# Designing a nanobody against Arabidopsis RRP4

Our target was the exosome complex component RRP4 homolog (RRP4) from Arabidopsis thaliana.

Target sequence: MVMRKLQLPLSQTQKVRFERAIERLQSLSSSANSDASVIVTDSIPVNHDDAFLKGHGTSEVDGELLATVCGVVERVDKLVYVRTLRARYKPEVGDIVVGRVIEVAQKRWRVELNFNQDGVLMLSSMNMPDGIQRRRTSVDELNMRNIFVEHDVVCAEVRNFQHDGSLQLQARSQKYGKLEKGQLLKVDPYLVKRSKHHFHYVESLGIDLIIGCNGFIWVGEHVEVRDPMAIDDQKDEEMISSSSTGKEQSHIPLETRQTICRIGNAIRVLSNLGFTVTLEVIMETVNLSNSKNIDIHDMLGSEFHVVVAENEAERRRTKRKK

Starting nanobody, numbered sequentially rather than by an antibody scheme: QVQLVESGGGLVQAGGSLRLSCAASGRTFSLYGMAWFRRAPGKEREFVAAITWSGDSTFYTDSVKGRFTISRDHAKNTVSLQMNSLRPEDTAVYYCAAQSYWLFDYSEYDYWGQGTRVTVSA

The two are predicted to dock like this:
Amino acid sequence: MVMRKLQLPLSQTQKVRFERAIERLQSLSSSANSDASVIVTDSIPVNHDDAFLKGHGTSEVDGELLATVCGVVERVDKLVYVRTLRARYKPEVGDIVVGRVIEVAQKRWRVELNFNQDGVLMLSSMNMPDGIQRRRTSVDELNMRNIFVEHDVVCAEVRNFQHDGSLQLQARSQKYGKLEKGQLLKVDPYLVKRSKHHFHYVESLGIDLIIGCNGFIWVGEHVEVRDPMAIDDQKDEEMISSSSTGKEQSHIPLETRQTICRIGNAIRVLSNLGFTVTLEVIMETVNLSNSKNIDIHDMLGSEFHVVVAENEAERRRTKRKK
Amino acid sequence: QVQLVESGGGLVQAGGSLRLSCAASGRTFSLYGMAWFRRAPGKEREFVAAITWSGDSTFYTDSVKGRFTISRDHAKNTVSLQMNSLRPEDTAVYYCAAQSYWLFDYSEYDYWGQGTRVTVSA
């Protein structure tokens, strides 16, 4: 488990703006849940004579600051928030996950998923390009590094639990497998909701977004799902580069790389603020950075964090009033 | 905008060592894959080494493998190139470069430093 501290150097003006945004968010949340026993928390001791900022997982009720989630109270300067106790992924069968290969073993890969044990992807649990007719041979077992190597990012599905507690993964669909030409982001799993759709294609930007149930998120250049019947071995566009030693890397246009980075930074900001990470909120955050003329490099700065918190408060207010 | 400033170049005898440093002036160094390139007199700029934005992967051109080590320090916003067992062929101006997606062998790096000269005497 990893304890996270919010380490934002805020100016006095930024602190006031941030507090106002957080207070509005909590007010809107409390009103939305006032008829249910949603506030089920311990009182959080604060000195009401001193200014403090109410952060994620806190709500003020009848002059008392209460935790709205189960976790550890953290105090950064005047900001008080609750960091959840469950920083590690709690798997369920059928979950879509994103992970990083940490070991190529005999007939299997070990995959890091932010779980207390690694995921295991067996060679037999993959849907090879030939599908039903498997061409597995002893050569396939010897050539596992041609499929995945250490540090590769992969997308897979949780199949079941082994009796030693490890996760058995499967990649039996064309949508699973190696992820290239992008970034892997890691957020706390509580920020991701299990949903009907974890694979997103942002057509206007040419970007794939995979939101893993384990809090690992992939942002990359769109890859067309390969149809085995399609003719894809035409080599007219191939360079005459003869090197097979790994110098044949694909080129990603600069604009696409910048977009991937901007989306990645939006996710990082949302994670730092403790907001649920969804396609809608991610893209709104990206659009906000553009409308405020905030350069990619400045997105992780204190001002943009405040701007995002303010925007989320307004977004929830508008959504609720409809 | 990122500004990159290299340091640590100089004159060294063959077999010696130098450590190059690249300081990034910007708010979020952690956004960028970083690389070192070099340009020898009369030659085109060539890739030397790269490190991913997270620091979890490094890449080297064949002629420097085992002699050069790239590393990064997120707290100090720096990338370093430790150059050991230097050869006269390593004489060049060394440039630090940055991009949001790591790729080697590219003119696709978005930001470049001014360069620092390394001279290796026989």

Every structure and binding effect here was computed, not measured.

## Trial 1: S100->M + Y106->S

We began in the binder's CDR3 loop, lengthening one side chain and removing an aromatic ring. The starting design, our first template, had no reliable placement on RRP4, so neither old residue had contacts to describe. The pair was predicted to be neutral. Placement remained uncertain, and we kept the template.

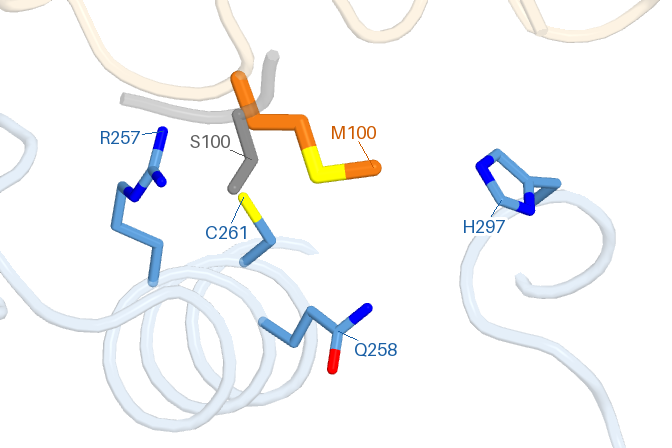
S100->M with target R257, Q258, C261 and H297, showing the old side chain in gray, the new in orange and target residues in blue. Each close-up shows one of several predicted models, with close polar atoms joined by dashes; a bond that most other predictions lack is treated as absent in the text.

## Trial 2: R27->N + E108->W

Next, the binder lost a positive charge in CDR1 and a negative one in CDR3, neither with a known partner. By the model, this variant was no more likely to bind. It still lacked a convincing position, and both edits were dropped.

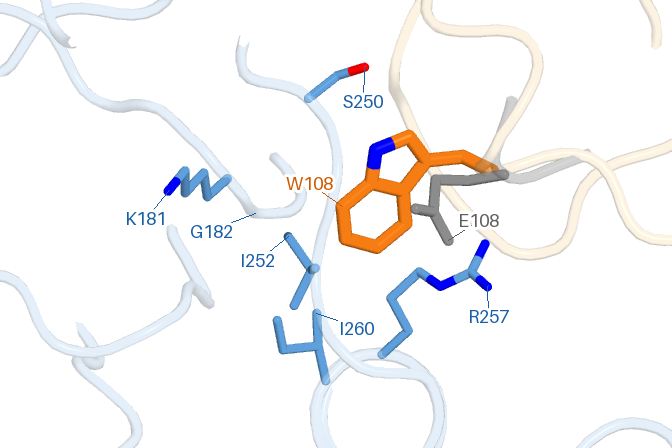
E108->W with target K181, G182, I252 and R257, the old binder overlaid on the new pose.

## Trial 3: L31->Y + S107->D

With no trustworthy contacts for either old residue, CDR1 received a tyrosine and CDR3 an aspartate. This design came out ahead in the prediction and became the template.

Now we had an interface to read. Binder Y31 lay against target I296 and H297 and hydrogen-bonded to the H297 backbone, while binder D107 only grazed target S250. Tyrosine offers both a flat packing surface and a hydroxyl, which plausibly suited this patch, although neither edit was tested alone.

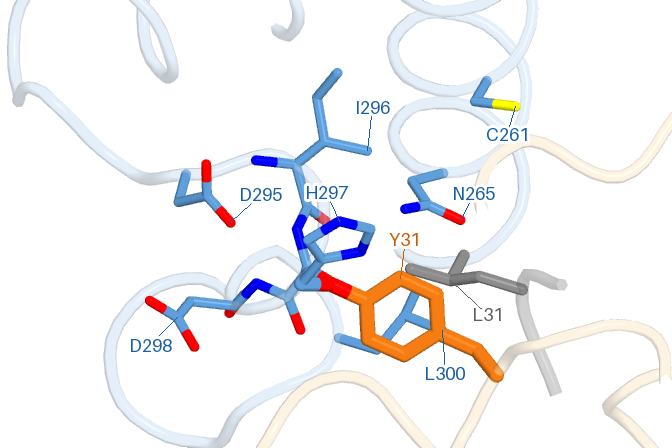
L31->Y with target C261, I296, H297 and L300.

## Trial 4: F59->Y + D105->G

Binder F59, in CDR2, rested on target H151, and binder D105, in CDR3, sat near another negative charge, target E180. Together the edits were predicted to be roughly neutral, so the template stayed.

The new Y59 kept that packing and hydrogen-bonded to target R100, while G105 brushed target K181. Elsewhere, gains such as a salt bridge from binder R27 to target D295 may have been cancelled by lost contacts with target Q183 and H251.

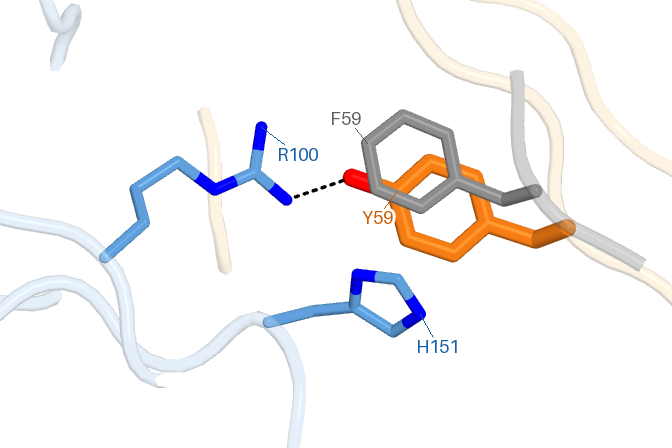
F59->Y with target R100 and H151.

## Trial 5: D105->S + D107->S

Here two CDR3 aspartates became serines: D105, beside target E180, and D107, at the edge of target S250. The variant came out about level in the prediction and was set aside.

Binder S105 packed against target E180, S107 had no lasting contact, and binder S100 gained a backbone hydrogen bond to target R257. Any relief from charge repulsion was apparently small, or offset by the second edit.

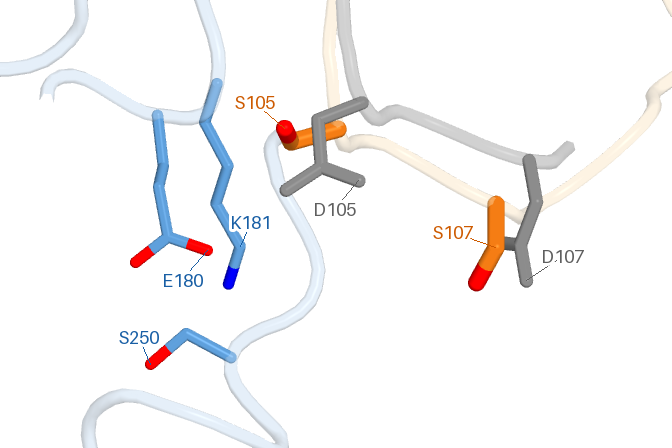
D105->S + D107->S with target E180, K181 and S250.

## Trial 6: D105->G

What about glycine alone in place of binder D105, the acidic neighbor of target E180? The predicted effect was positive, and this became the template.

G105 only skimmed target E180 and K181. Binder S100 gained a backbone hydrogen bond to target R257 and binder Y106 a hydrogen bond to target H251, while binder Y101 lost one to target Q258. Removing the repulsion and freeing the backbone may have let the loop settle. Trial 4 differed only by Y59, suggesting that tyrosine had cancelled the benefit there.

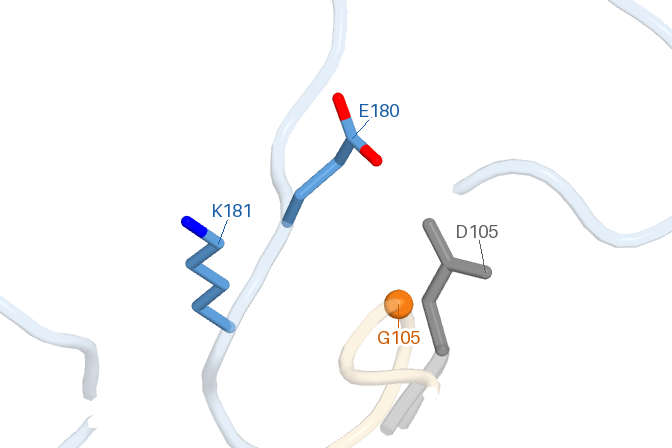
D105->G with target E180 and K181.

## Trial 7: G105->D + Y106->P + D107->S

Of these three CDR3 residues, G105 and D107 made little or no contact. Y106, however, leaned on target I252 and R257 and hydrogen-bonded to target H251 and the I252 backbone. The variant was far inferior by the score and was discarded.

No dependable placement survived. Proline removed the ring and hydroxyl while constraining the backbone, making it a reasonable suspect, though all three edits could have contributed.

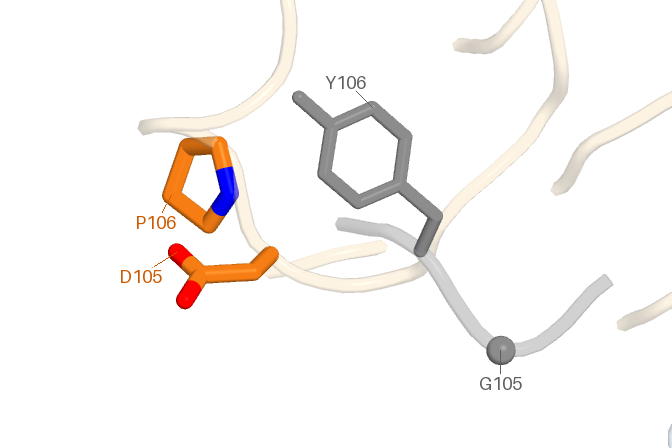
G105->D + Y106->P, the old binder overlaid on the new pose, with no target residue near enough to draw.

## Trial 8: Y31->N + Y101->N

Two binder tyrosines became asparagines. Y31 had touched target H297, and Y101, in CDR3, had nestled among the target's helical residues L254, R257, Q258, C261 and I296. The predicted effect was strongly negative, and we retained the template.

The binder could no longer be placed with confidence. Small polar amides probably could not replace the rings' packing, but we could not separate the two losses.

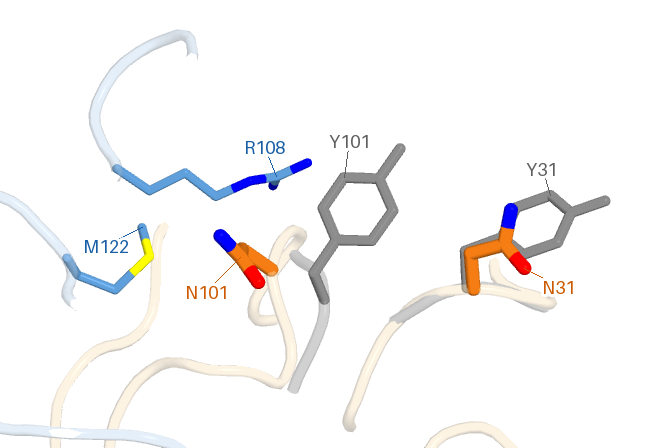
Y31->N + Y101->N with target R108 and M122, the old binder overlaid on the new pose.

## Trial 9: Y101->L + F104->Y + Y106->K

This trial changed three CDR3 aromatics. Y101 occupied that helical patch, and Y106 met target H251, I252 and R257. F104 lay on target D152, V153 and W218, with backbone-to-backbone hydrogen bonds to target K181 and G182. By the model, the variant was much less likely to bind, and it went no further.

Again there were no reliable contacts to inspect. Leucine may have filled the patch poorly, or lysine may have been repelled by target R257; the hydroxyl at binder position 104 could also have mattered.

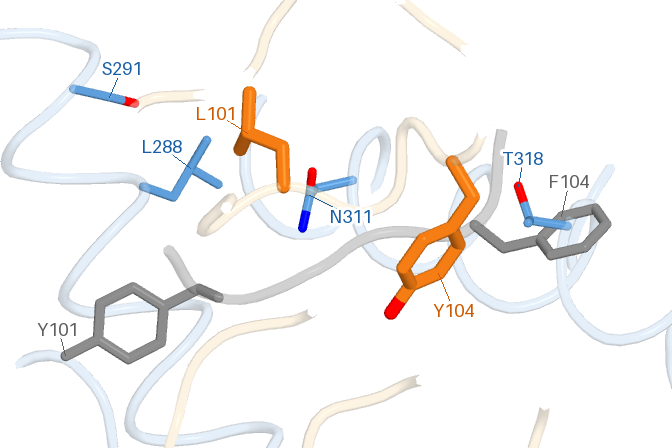
Y101->L + F104->Y with target L288, S291, N311 and T318, the old binder overlaid on the new pose.

## Trial 10: F104->E + G105->D + D107->P

Now binder F104, lying on the target strands at D152, V153 and W218, became glutamate. Lightly engaged G105 reverted to aspartate, and D107, without a steady partner, became proline. The combination was superior by the score and became the template.

Binder E104 formed a salt bridge with target R100, packed against target V153, G182, Q183 and W218, and kept the backbone bond to G182. Glutamate can pack with its carbon stem while pairing its charged tip, which may explain the gain. Yet P107, just reaching target S250, might have helped by stiffening the loop, and CDR1 gained contacts with target H297, D298 and L300. The design advanced even with binder D105 near the like-charged target D152.

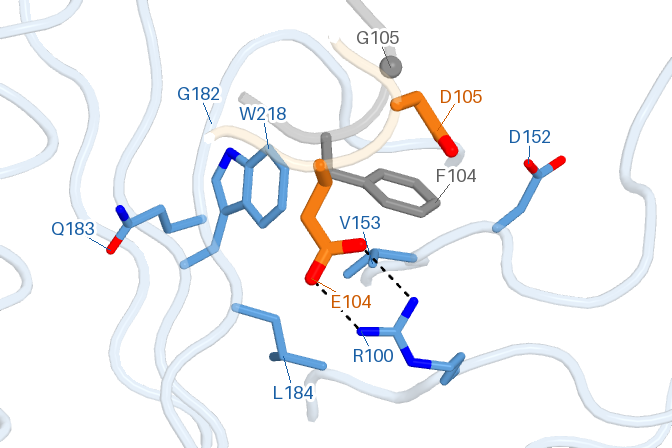
F104->E + G105->D with target R100, D152, V153, G182, Q183 and W218.

## Trial 11: W102->F + P107->S

In CDR3, W102 met target Q183 through both packing and a backbone hydrogen bond, while P107 grazed target S250. The edits were predicted to be deleterious and were not kept.

F102 preserved the bond but lost the packing, and S107 had no stable partner. New contacts with target L184 and K181 did not compensate. The smaller ring, a looser loop or both may have been responsible.

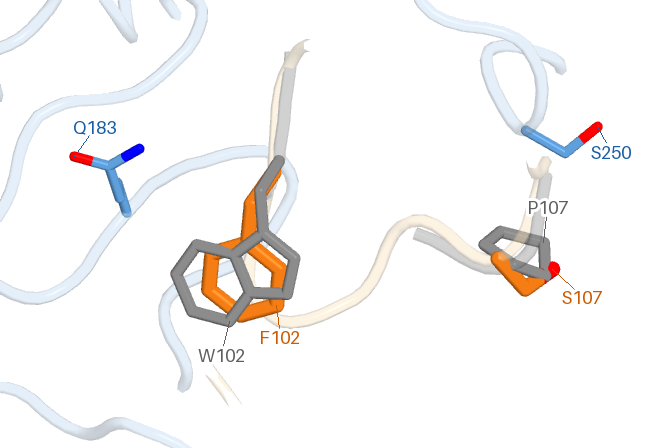
W102->F + P107->S with target Q183 and S250.

## Trial 12: S100->P + D105->T + P107->S

Binder S100 had a backbone hydrogen bond to target H297, D105 sat near target D152, and P107 skimmed target S250. This variant came out behind in the prediction, leaving the template in place.

P100 made its backbone bond to target R257 instead, T105 bonded to the backbone of target K181, and S107 held no contact. Packing was lost between binder Y32 and target H297, and from binder W102 and E104 onto target Q183. Those losses perhaps outweighed removing the repulsion.

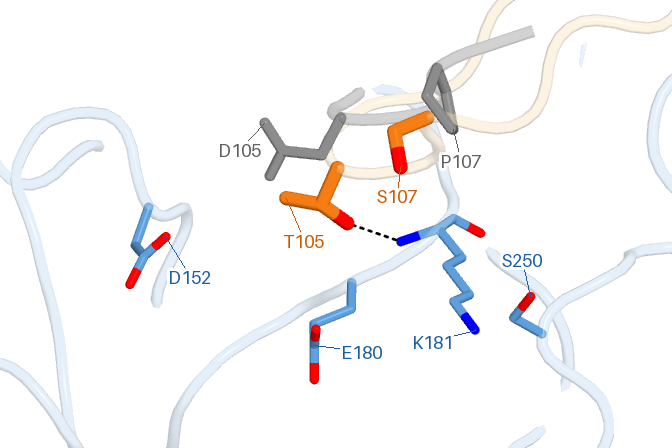
D105->T + P107->S with target D152, E180, K181 and S250.

## Trial 13: F59->Y + D105->G

An earlier pair returned in a new setting, with binder F59 now against target R100 and binder D105 near target D152. It was predicted to be about neutral and was not adopted.

Y59 hydrogen-bonded to target R100 and packed against it and H151, while G105 had no steady partner. Binder D110 gained a salt bridge to target R257, but W102 and E104 lost their packing on target Q183, possibly an even trade.

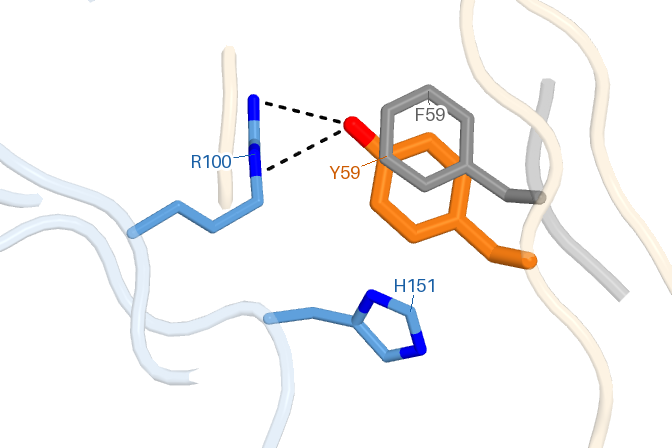
F59->Y with target R100 and H151.

## Trial 14: S54->E + P107->S

Binder S54, in CDR2, had no persistent contact, and P107 scarcely reached target S250. The predicted effect of replacing them was negative, so the template stood.

E54 lay against target R268 without a salt bridge, and S107 made no lasting contact. These contacts did not explain the decline. All three variants carrying P107->S fell behind, hinting that proline supported the loop's shape, but that edit was never isolated.

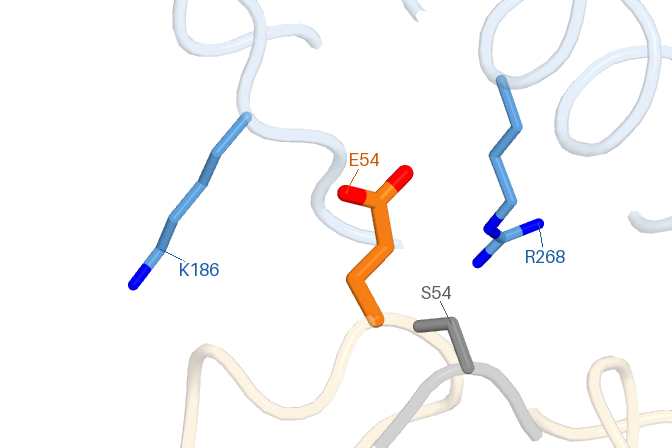
S54->E with target K186 and R268.

## What the predictions favored

The best design came from trial 10 and carried L31->Y + F104->E + S107->P relative to the start. It came out far ahead of that start in the prediction, with moderate confidence in its interface.

Final sequence: QVQLVESGGGLVQAGGSLRLSCAASGRTFSYYGMAWFRRAPGKEREFVAAITWSGDSTFYTDSVKGRFTISRDHAKNTVSLQMNSLRPEDTAVYYCAAQSYWLEDYPEYDYWGQGTRVTVSA

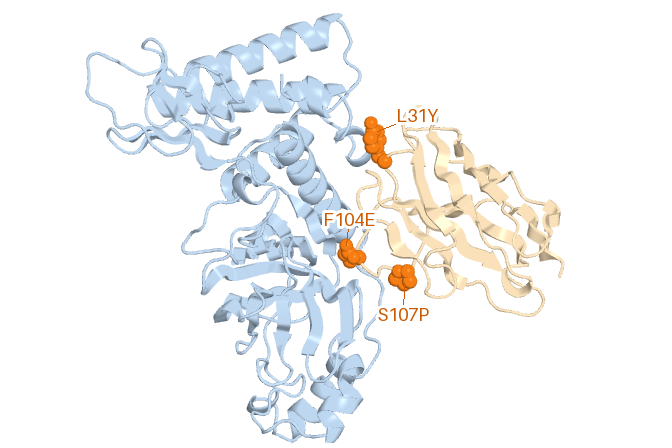
The final complex, with the target pale blue, the binder pale orange and side chains differing from the start as orange spheres.

So what did RRP4 want? The predictions favored an interface carried by CDR3: aromatic Y101 against the target helices around R257 and I296, hydrophobic L103 against target I252 and I260, and aromatic Y106 against target I252 and R257. Along the target strands, they favored bulky W102 on target Q183 and acidic E104 paired with target R100, probably supported by proline at binder position 107.

Around that core, binder aromatics Y31, Y32 and W53 covered target H297, L300 and R268, and positively charged binder R27 paired with target D298.

The main thing to avoid was replacing binder Y31, Y101 or Y106, since every combination that did so lost its predicted placement. Shrinking W102 and removing P107 also looked risky. Glycine at binder position 105 helped on its own in one template, but extra hydrogen bonds, such as Y59's, did not guarantee better predicted binding.